# A nanobody against a DUF3060 protein, one swap at a time

Let us begin with a phenylalanine. It sat on a strand of our target, a DUF3060 domain-containing protein from Mycolicibacterium, with nanobody side chains gathered around its ring. Nothing here was measured; every structure and every effect on binding was predicted.

Here was the target: MAAAGVIALPLALTVGMPGAAAKNGDTHVTGQGIEQTLDCNNSTLFVNGTDIHVNALGTCWAVTVQGSSNVVVADNVINDITVYGYDQTVFYKNGDPLLVDRGRELQMTNQIARVPA

And the starting nanobody: EVQLQASGGGLVQAGGSLRLSCAASRSYSRILLNGWYRQAPGKQRELVASITSNDEKLYPDSVKGRFAISRDNAENTVYLQMNSLKPEDTAVYYCNTKISGRGNFWGQGTQVTVSS

In silico complex, binder last:
């Protein structure tokens, strides 16, 4: 008979942690003076360069920014936002990511801020 | 060479309003970001409002619904309308403009003091 045991629920209850679901690869924006709108699609967004402006739609697993004077505006970030370098700006509208500013001794130059929709 | 002049601060009672202005000495092409930040004594500077090159306006929870940023390109001026002011809004307010290929520029601060 339905020995499946409707597996019961326990599994469903146990796996109710969507945040463990999936990082979906990497998305890279590299260069100078680029302005781009993209769908993160659960990937990690890497921005490497200078004067890049990324409008990151959907959900990013994480955001990592390197270089200088880059701007990222992200809809939703799950795991972390990590910033290296100088004069970087990352705004995020949703999520509770770990915020890591590796230019901490230059705190007045990098900005990471939550800006709800 | 980029010069920003912030003005409009002052003393106001709680519940009141102020309008800050940030005038640039000339027009600039390729502005990536305009913003307003504030710093109270003993605290870190924090974002208050920002407007992107594609006119998206962004606010942290602490001021959303009370403050409004706007930009007048004909006057090379960015404004911050502050309504329903609270004592915790007391700070020096700084404007900031990030220009592609030129860097990141800050105005001199303007003091806002909100009495209870």
């Amino acid at each position: 008979m339905a020995a499946a045991g409707v597996i019961a629920l326990p599994l469903a209850l146990t796996v109710g942690m969507p945040g463990a679901a999936a990082k979906n690869g990497d998305t890279h924006v590299t260069g100078q003076g680029i302005e781009q709108t993209l769908d993160c699609n659960n990937s990690t967004l890497f921005v490497n360069g200078t004067d890049i402006h990324v409008n990151a739609l959907g959900t990013c697993w994480a955001v990592t920014v390197q270089g200088s004077s880059n701007v990222v505006v992200a809809d939703n970030v799950i795991n972390d936002i990590t910033v290296y370098g100088y004069d970087q700006t990352v705004f995020y509208k949703n999520g509770d990511p770990l915020l890591v500013d590796r230019g901490r001794e230059l705190q007045m130059t990098n900005q990471i801020a939550r800006v709800p929709a | 060479e980029v010069q920003l002049q912030a003005s409009g601060g002052g003393l106001v009672q709680a519940g009141g309003s102020l309008r800050l202005s940030c005038a640039a000495s000339r027009s600039y092409s390729r502005i990536l970001l305009n913003g307003w930040y504030r710093q109270a004594p003993g605290k870190q500077r924090e974002l208050v409002a920002s407007i992107t090159s594609n006119d998206e306006k962004l606010y942290p929870d602490s001021v959303k619904g009370r403050f409004a940023i706007s930009r007048d390109n004909a006057e090379n001026t960015v404004y911050l309308q502050m309504n329903s002011l609270k004592p915790e809004d007391t700070a020096v307010y700084y404007c900031n403009t990030k220009i592609s290929g030129r860097g990141n520029f800050w105005g001199q601060g303007t003091q806002v003091t909100v009495s209870s």

Numbering ran sequentially along each chain, without an antibody scheme. That phenylalanine was the target's Phe91, and the binder's Leu33, Leu47, Ser50 and Leu58 rested against it. Around this greasy patch, the target offered charged and polar residues, including Glu35, Asp51, His53, Asp87 and Lys93.

Each round made one swap in the current lead, the best binder so far, and only improvements were carried forward.

## Round 1: S29P

The binder's Ser29, in CDR1, had no steady contact with the target. With proline, predicted binding improved, and S29P entered the lead. Proline made no steady contact either, so the interface offered no explanation; perhaps its ring stiffened the loop in a useful shape.

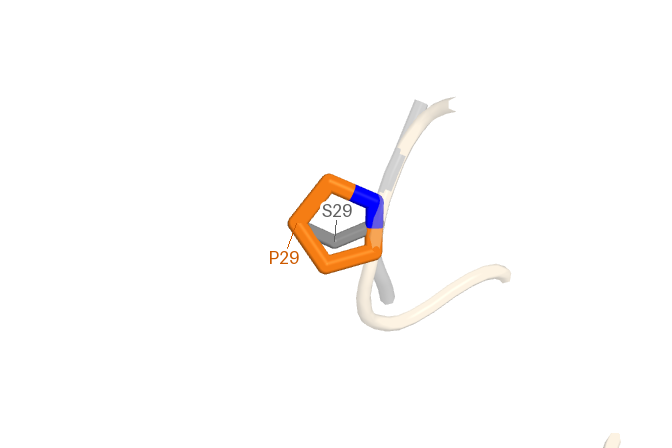
S29P, with the old side chain gray and the new one orange; target residues, blue in other close-ups, were too distant to draw. These views use one predicted model apiece and draw its polar contacts as dashes; the text counts only contacts that most of the models share.

## Round 2: L58F

Leu58, in CDR2, nestled against the target's Val73, Phe91 and Val115. Phenylalanine was predicted to be severely detrimental relative to the current lead. The variant could not be placed reliably on the target, possibly because the ring was too bulky for that spot.

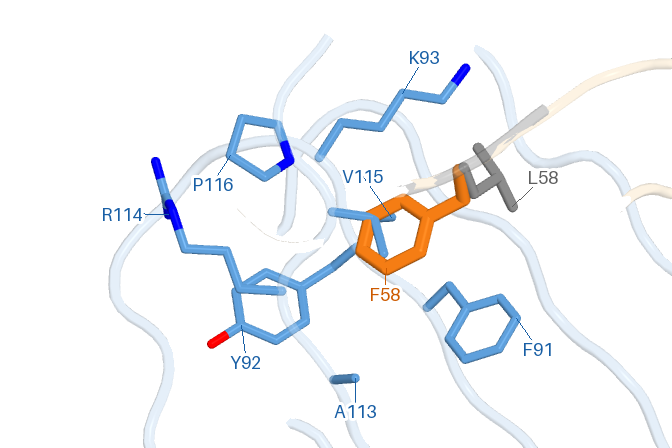
L58F, overlaid on the earlier pose, near the target's Phe91, Lys93 and Val115.

## Round 3: T52V

Thr52, also in CDR2, only grazed the target's His53 and Val73. With valine, modelled binding improved, and the swap was kept. Val52 packed against His53, although the binder's Asn104 lost a hydrogen bond to the target's Asp87. Trading a hydroxyl for a methyl probably suited the edge of the greasy patch.

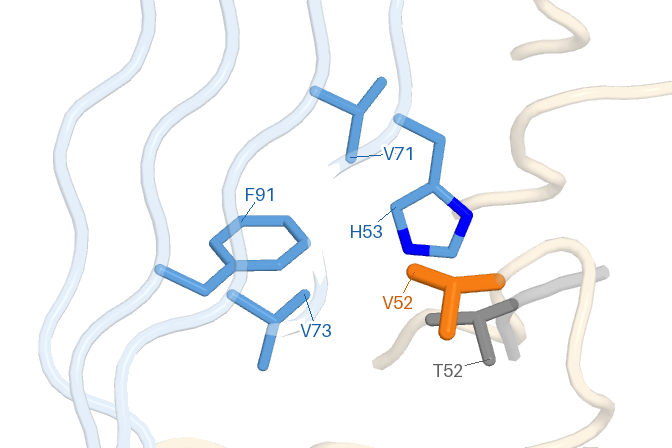
T52V beside the target's His53, Val71, Val73 and Phe91.

## Round 4: L58Q

Glutamine next replaced Leu58 against the target's Val73, Phe91 and Val115. The binder's predicted hold loosened sharply. Gln58 still reached Phe91 and Val115 but lost Val73, and its polar amide was presumably a poor match for these nonpolar neighbours.

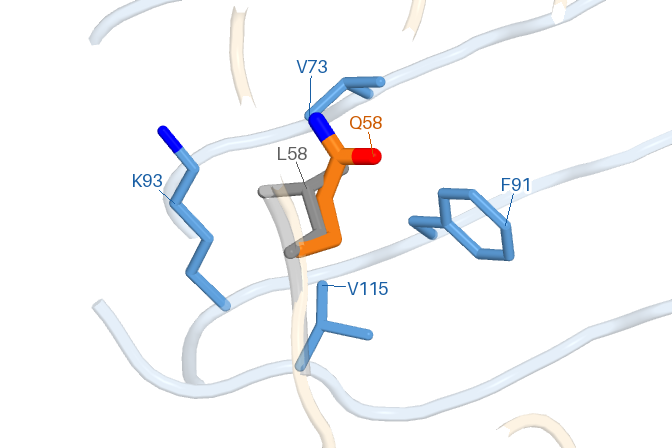
L58Q among the target's Val73, Phe91, Lys93 and Val115.

## Round 5: N54Y

Asn54, in CDR2, brushed the target's Glu35, His53 and Asn55. The complex bearing tyrosine was predicted to be looser than the current lead's. Tyr54 found no steady partner, while the binder's Leu32 and Ser100 lost their packing against the target's Asp51, as did Val52 against His53. The larger side chain may have shifted the loops.

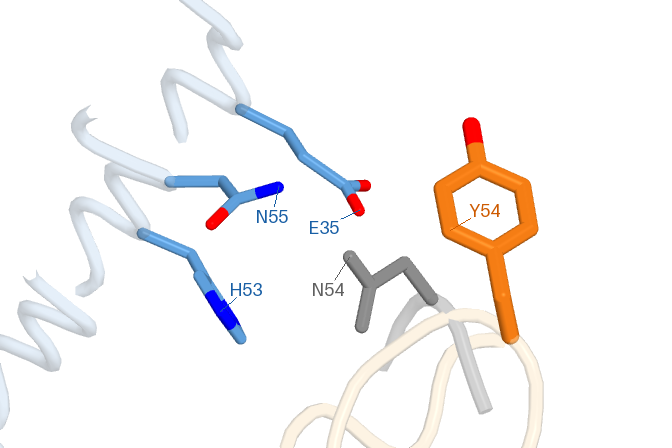
N54Y near the target's Glu35, His53 and Asn55.

## Round 6: S100Q

Over in CDR3, Ser100 leaned on the target's Asp51. When it became glutamine, computed binding went down. The Asp51 contact survived, but the binder's Lys98 came away from the target's Ser69, suggesting that the extra length nudged the loop.

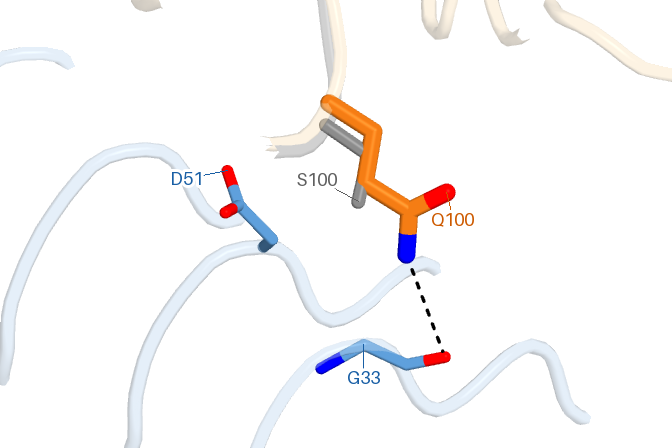
S100Q with the target's Gly33 and Asp51.

## Round 7: E56W

Glu56, in CDR2, formed a salt bridge with the target's Lys93. For tryptophan, the prediction was greatly weakened binding. No trustworthy arrangement of the complex emerged. A large, uncharged ring could not replace the charge pair, which probably contributed.

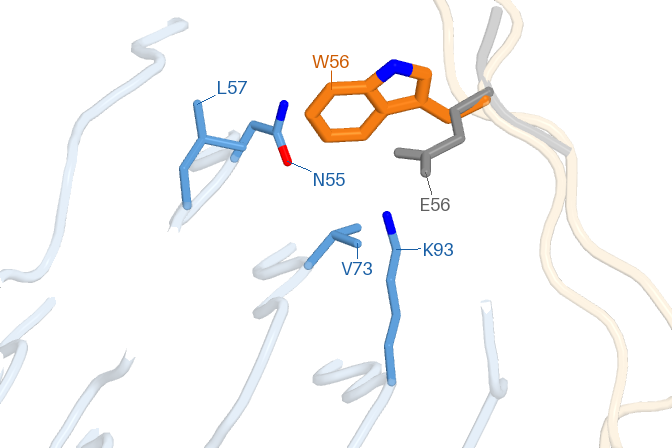
E56W, overlaid on the earlier pose, near the target's Asn55, Leu57, Val73 and Lys93.

## Round 8: N54M

Here methionine replaced Asn54, which skimmed the target's Glu35, His53 and Asn55. The swap was expected to be highly detrimental to binding. Met54 had no lasting contact, and the binder's Lys98 and Ser100 lost their packing against the target's Ser69 and Asp51, respectively. As with tyrosine, a bigger, greasier residue seemed to disturb contacts elsewhere.

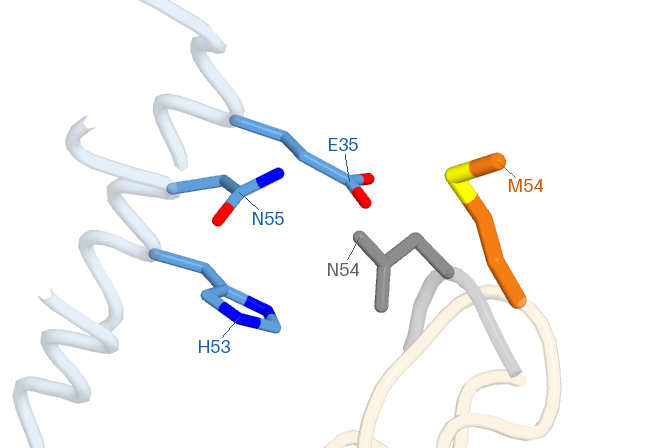
N54M beside the target's Glu35, His53 and Asn55.

## Round 9: N104S

Asn104, in CDR3, rested against the target's Asp87. With serine, predicted binding improved, and N104S joined S29P and T52V in the lead. Ser104 hydrogen-bonded to Asp87 through both backbone and side chain, so the shorter residue probably fitted the acid better. Meanwhile, the binder's Arg30 gained contacts with the target: packing against Gly33, a salt bridge with Glu35 and a hydrogen bond to the Asp51 backbone.

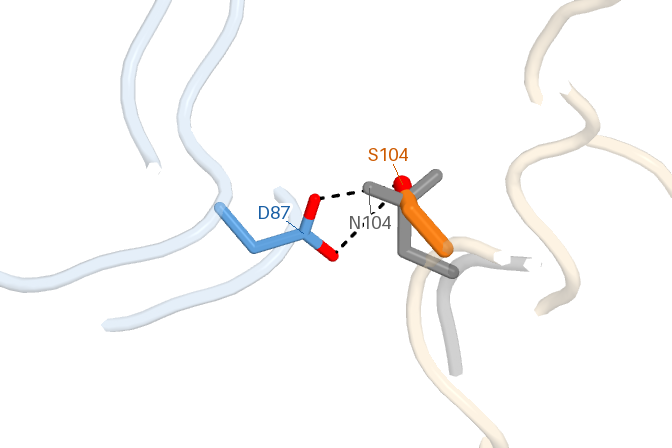
N104S next to the target's Asp87.

## Round 10: L58I

Leu58, still against the target's Val73, Phe91 and Val115, became its isomer, isoleucine. The modelled grip loosened. Ile58 kept those partners, but in the binder's framework Leu47 lost the target's Ala113, while Tyr37 gained a hydrogen bond to the target's Gln111. Branching closer to the backbone may have altered how the binder sat.

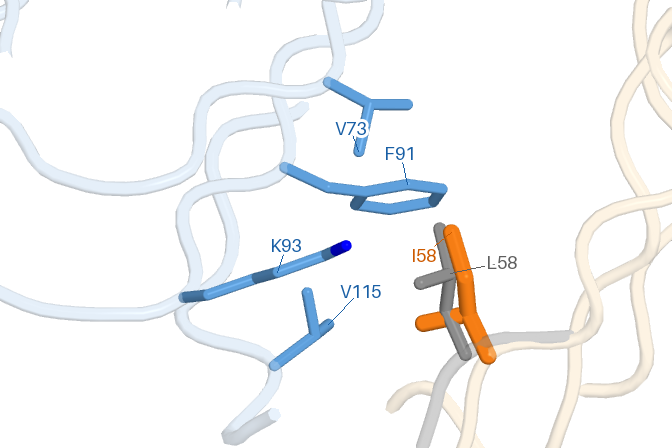
L58I among the target's Val73, Phe91, Lys93 and Val115.

## Round 11: E56K

This swap reversed the charge of Glu56, the partner of the target's Lys93. The complex was predicted to be looser than the current lead's. Lys56 lay close to Lys93, where repulsion was plausible. The binder's Arg30 lost its bonds to the target's Glu35 and Asp51, and Val52 left His53, although the binder's Gln44 gained a hydrogen bond to the target's Arg104.

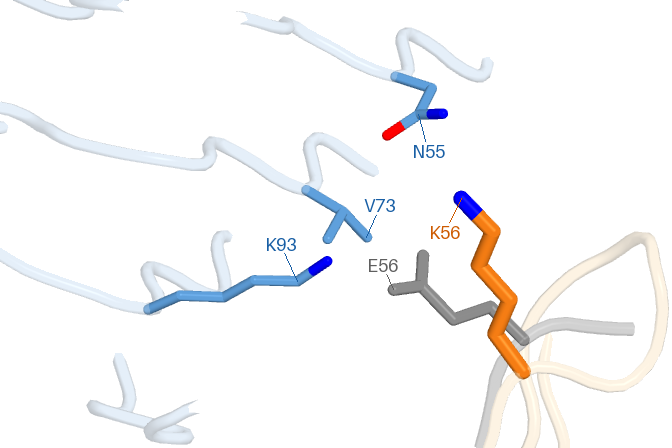
E56K with the target's Asn55, Val73 and Lys93.

## Round 12: L58S

What about serine where Leu58 met the target's Val73, Phe91 and Val115? Computed binding fell steeply. Ser58 touched only Val115, and was probably too small and polar to cover the patch.

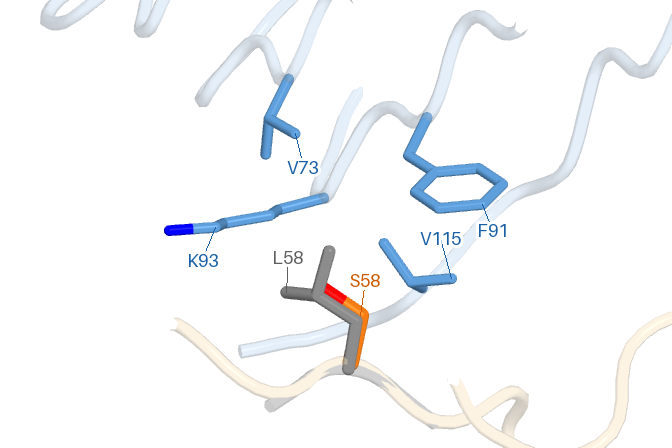
L58S near the target's Val73, Phe91, Lys93 and Val115.

## Round 13: S53L

Ser53, in CDR2, hydrogen-bonded to the target's Glu35 and His53. With leucine, predicted binding was about unchanged, so serine stayed. Leu53 packed against the same residues, and that packing may have offset the lost hydrogen bonds. The binder's Asn54 also slipped off His53.

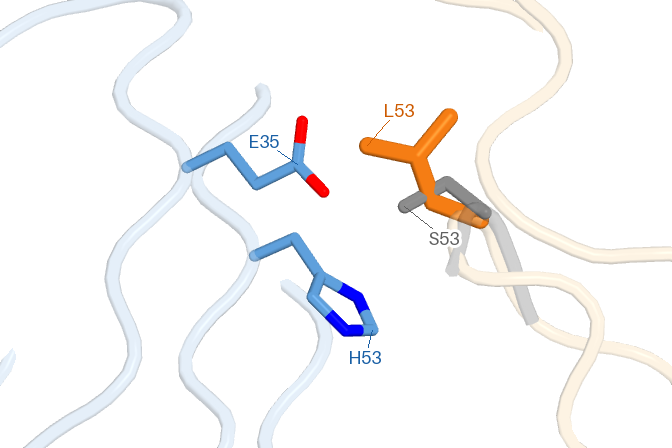
S53L beside the target's Glu35 and His53.

## Round 14: Y59F

Tyr59, in CDR2, made only glancing contact with the target's Arg114, Val115 and Pro116. Phenylalanine was predicted to be roughly neutral for binding, and was not kept. The same light contacts remained, suggesting that the hydroxyl contributed little.

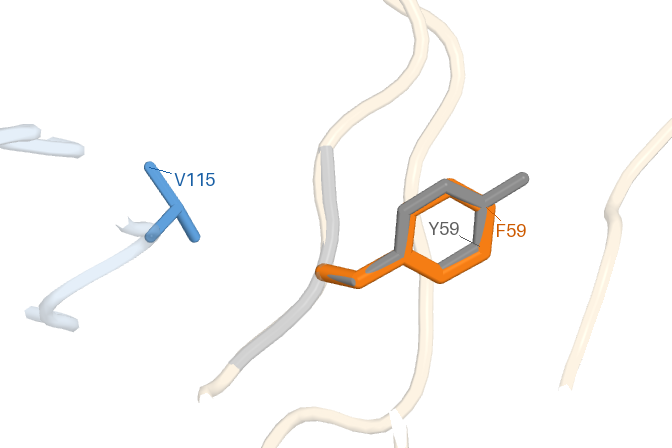
Y59F near the target's Val115.

## Round 15: E56M

Methionine took the place of Glu56, opposite the target's Lys93. Modelled binding deteriorated drastically, and the complex had no dependable structure. Losing the salt bridge was the likely cause, though charge alone did not explain why methionine and tryptophan fared worse than lysine.

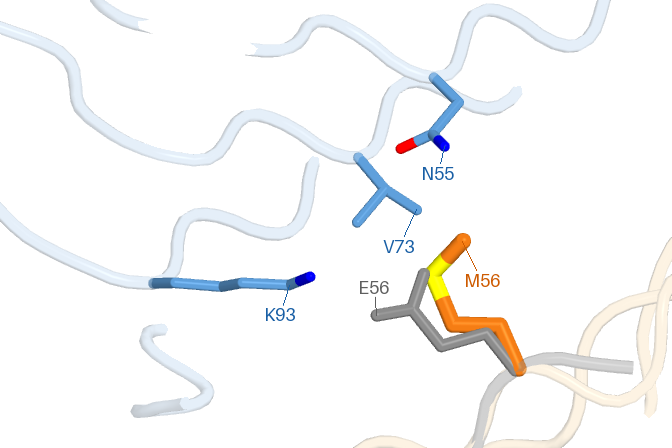
E56M, overlaid on the earlier pose, near the target's Asn55, Val73 and Lys93.

## Round 16: S100A

Ser100, against the target's Asp51, was trimmed to alanine. The binder's expected hold was essentially unchanged, and the lead kept serine. Ala100 still touched Asp51, so the hydroxyl appeared dispensable.

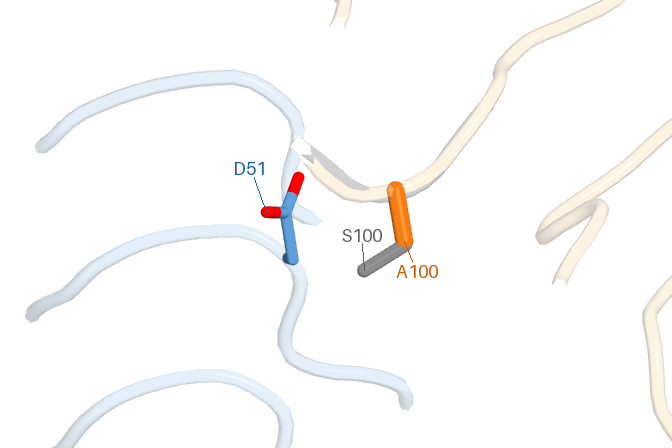
S100A next to the target's Asp51.

## Round 17: S100H

Histidine then replaced Ser100 at the same contact with the target's Asp51. This complex was computed to be looser than the current lead's. His100 kept that contact, but the binder's Arg30 lost the target's Gly33 and Asp51 backbone, and Asn54 lost His53. Taken with glutamine and alanine, this pointed to limited room.

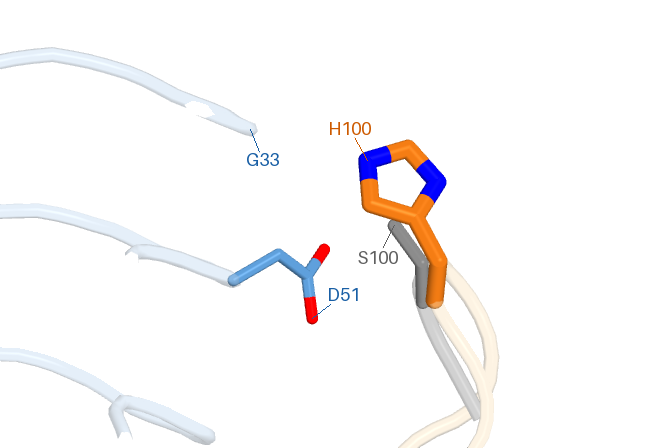
S100H with the target's Gly33 and Asp51.

## Round 18: Y59I

Tyr59, lightly touching the target's Arg114, Val115 and Pro116, became isoleucine. Predicted binding went down. Ile59 grazed only Val115 and Pro116. Such faint contacts explained little, but since phenylalanine was tolerated, the aromatic ring may have supported the binder's own structure.

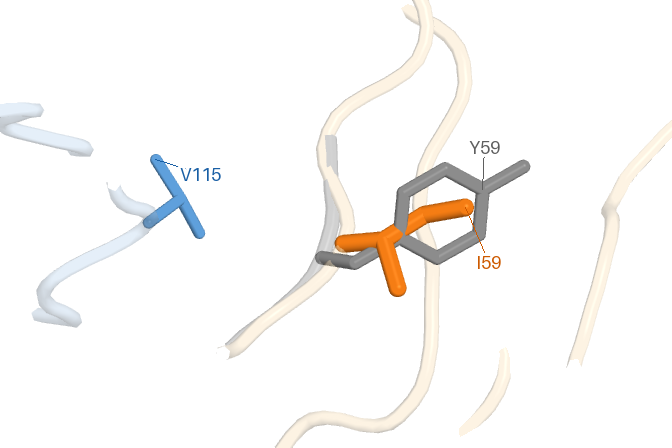
Y59I near the target's Val115.

## What the target wanted

The best design carried S29P, T52V and N104S. Its interface was modelled with confidence, and it was predicted to bind far better than the starting nanobody.

Here was its sequence: EVQLQASGGGLVQAGGSLRLSCAASRSYPRILLNGWYRQAPGKQRELVASIVSNDEKLYPDSVKGRFAISRDNAENTVYLQMNSLKPEDTAVYYCNTKISGRGSFWGQGTQVTVSS

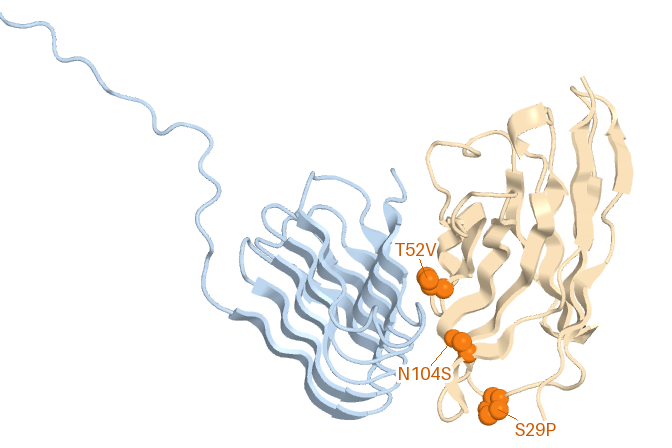
The whole final complex, with the target pale blue, the binder pale orange and the side chains changed by S29P, T52V and N104S as orange spheres.

So what did the predictions favor? Above all, they favored leucine at binder position 58, fitted against the target's Val73, Phe91 and Val115, and glutamate at 56, paired with the target's Lys93. Around those anchors, they preferred a compact, nonpolar valine at 52 against the target's His53 and Phe91, a hydrogen-bonding serine at 104 facing Asp87, and proline at 29, away from the interface.

They also favored a small residue at binder position 100, an aromatic ring at 59 and asparagine at 54, while 53 accepted either serine or leucine. They argued against changing the size, branching or polarity of Leu58, giving up the acid at 56, and adding bulk at 54 or 100, where larger side chains came with lost contacts elsewhere in the interface.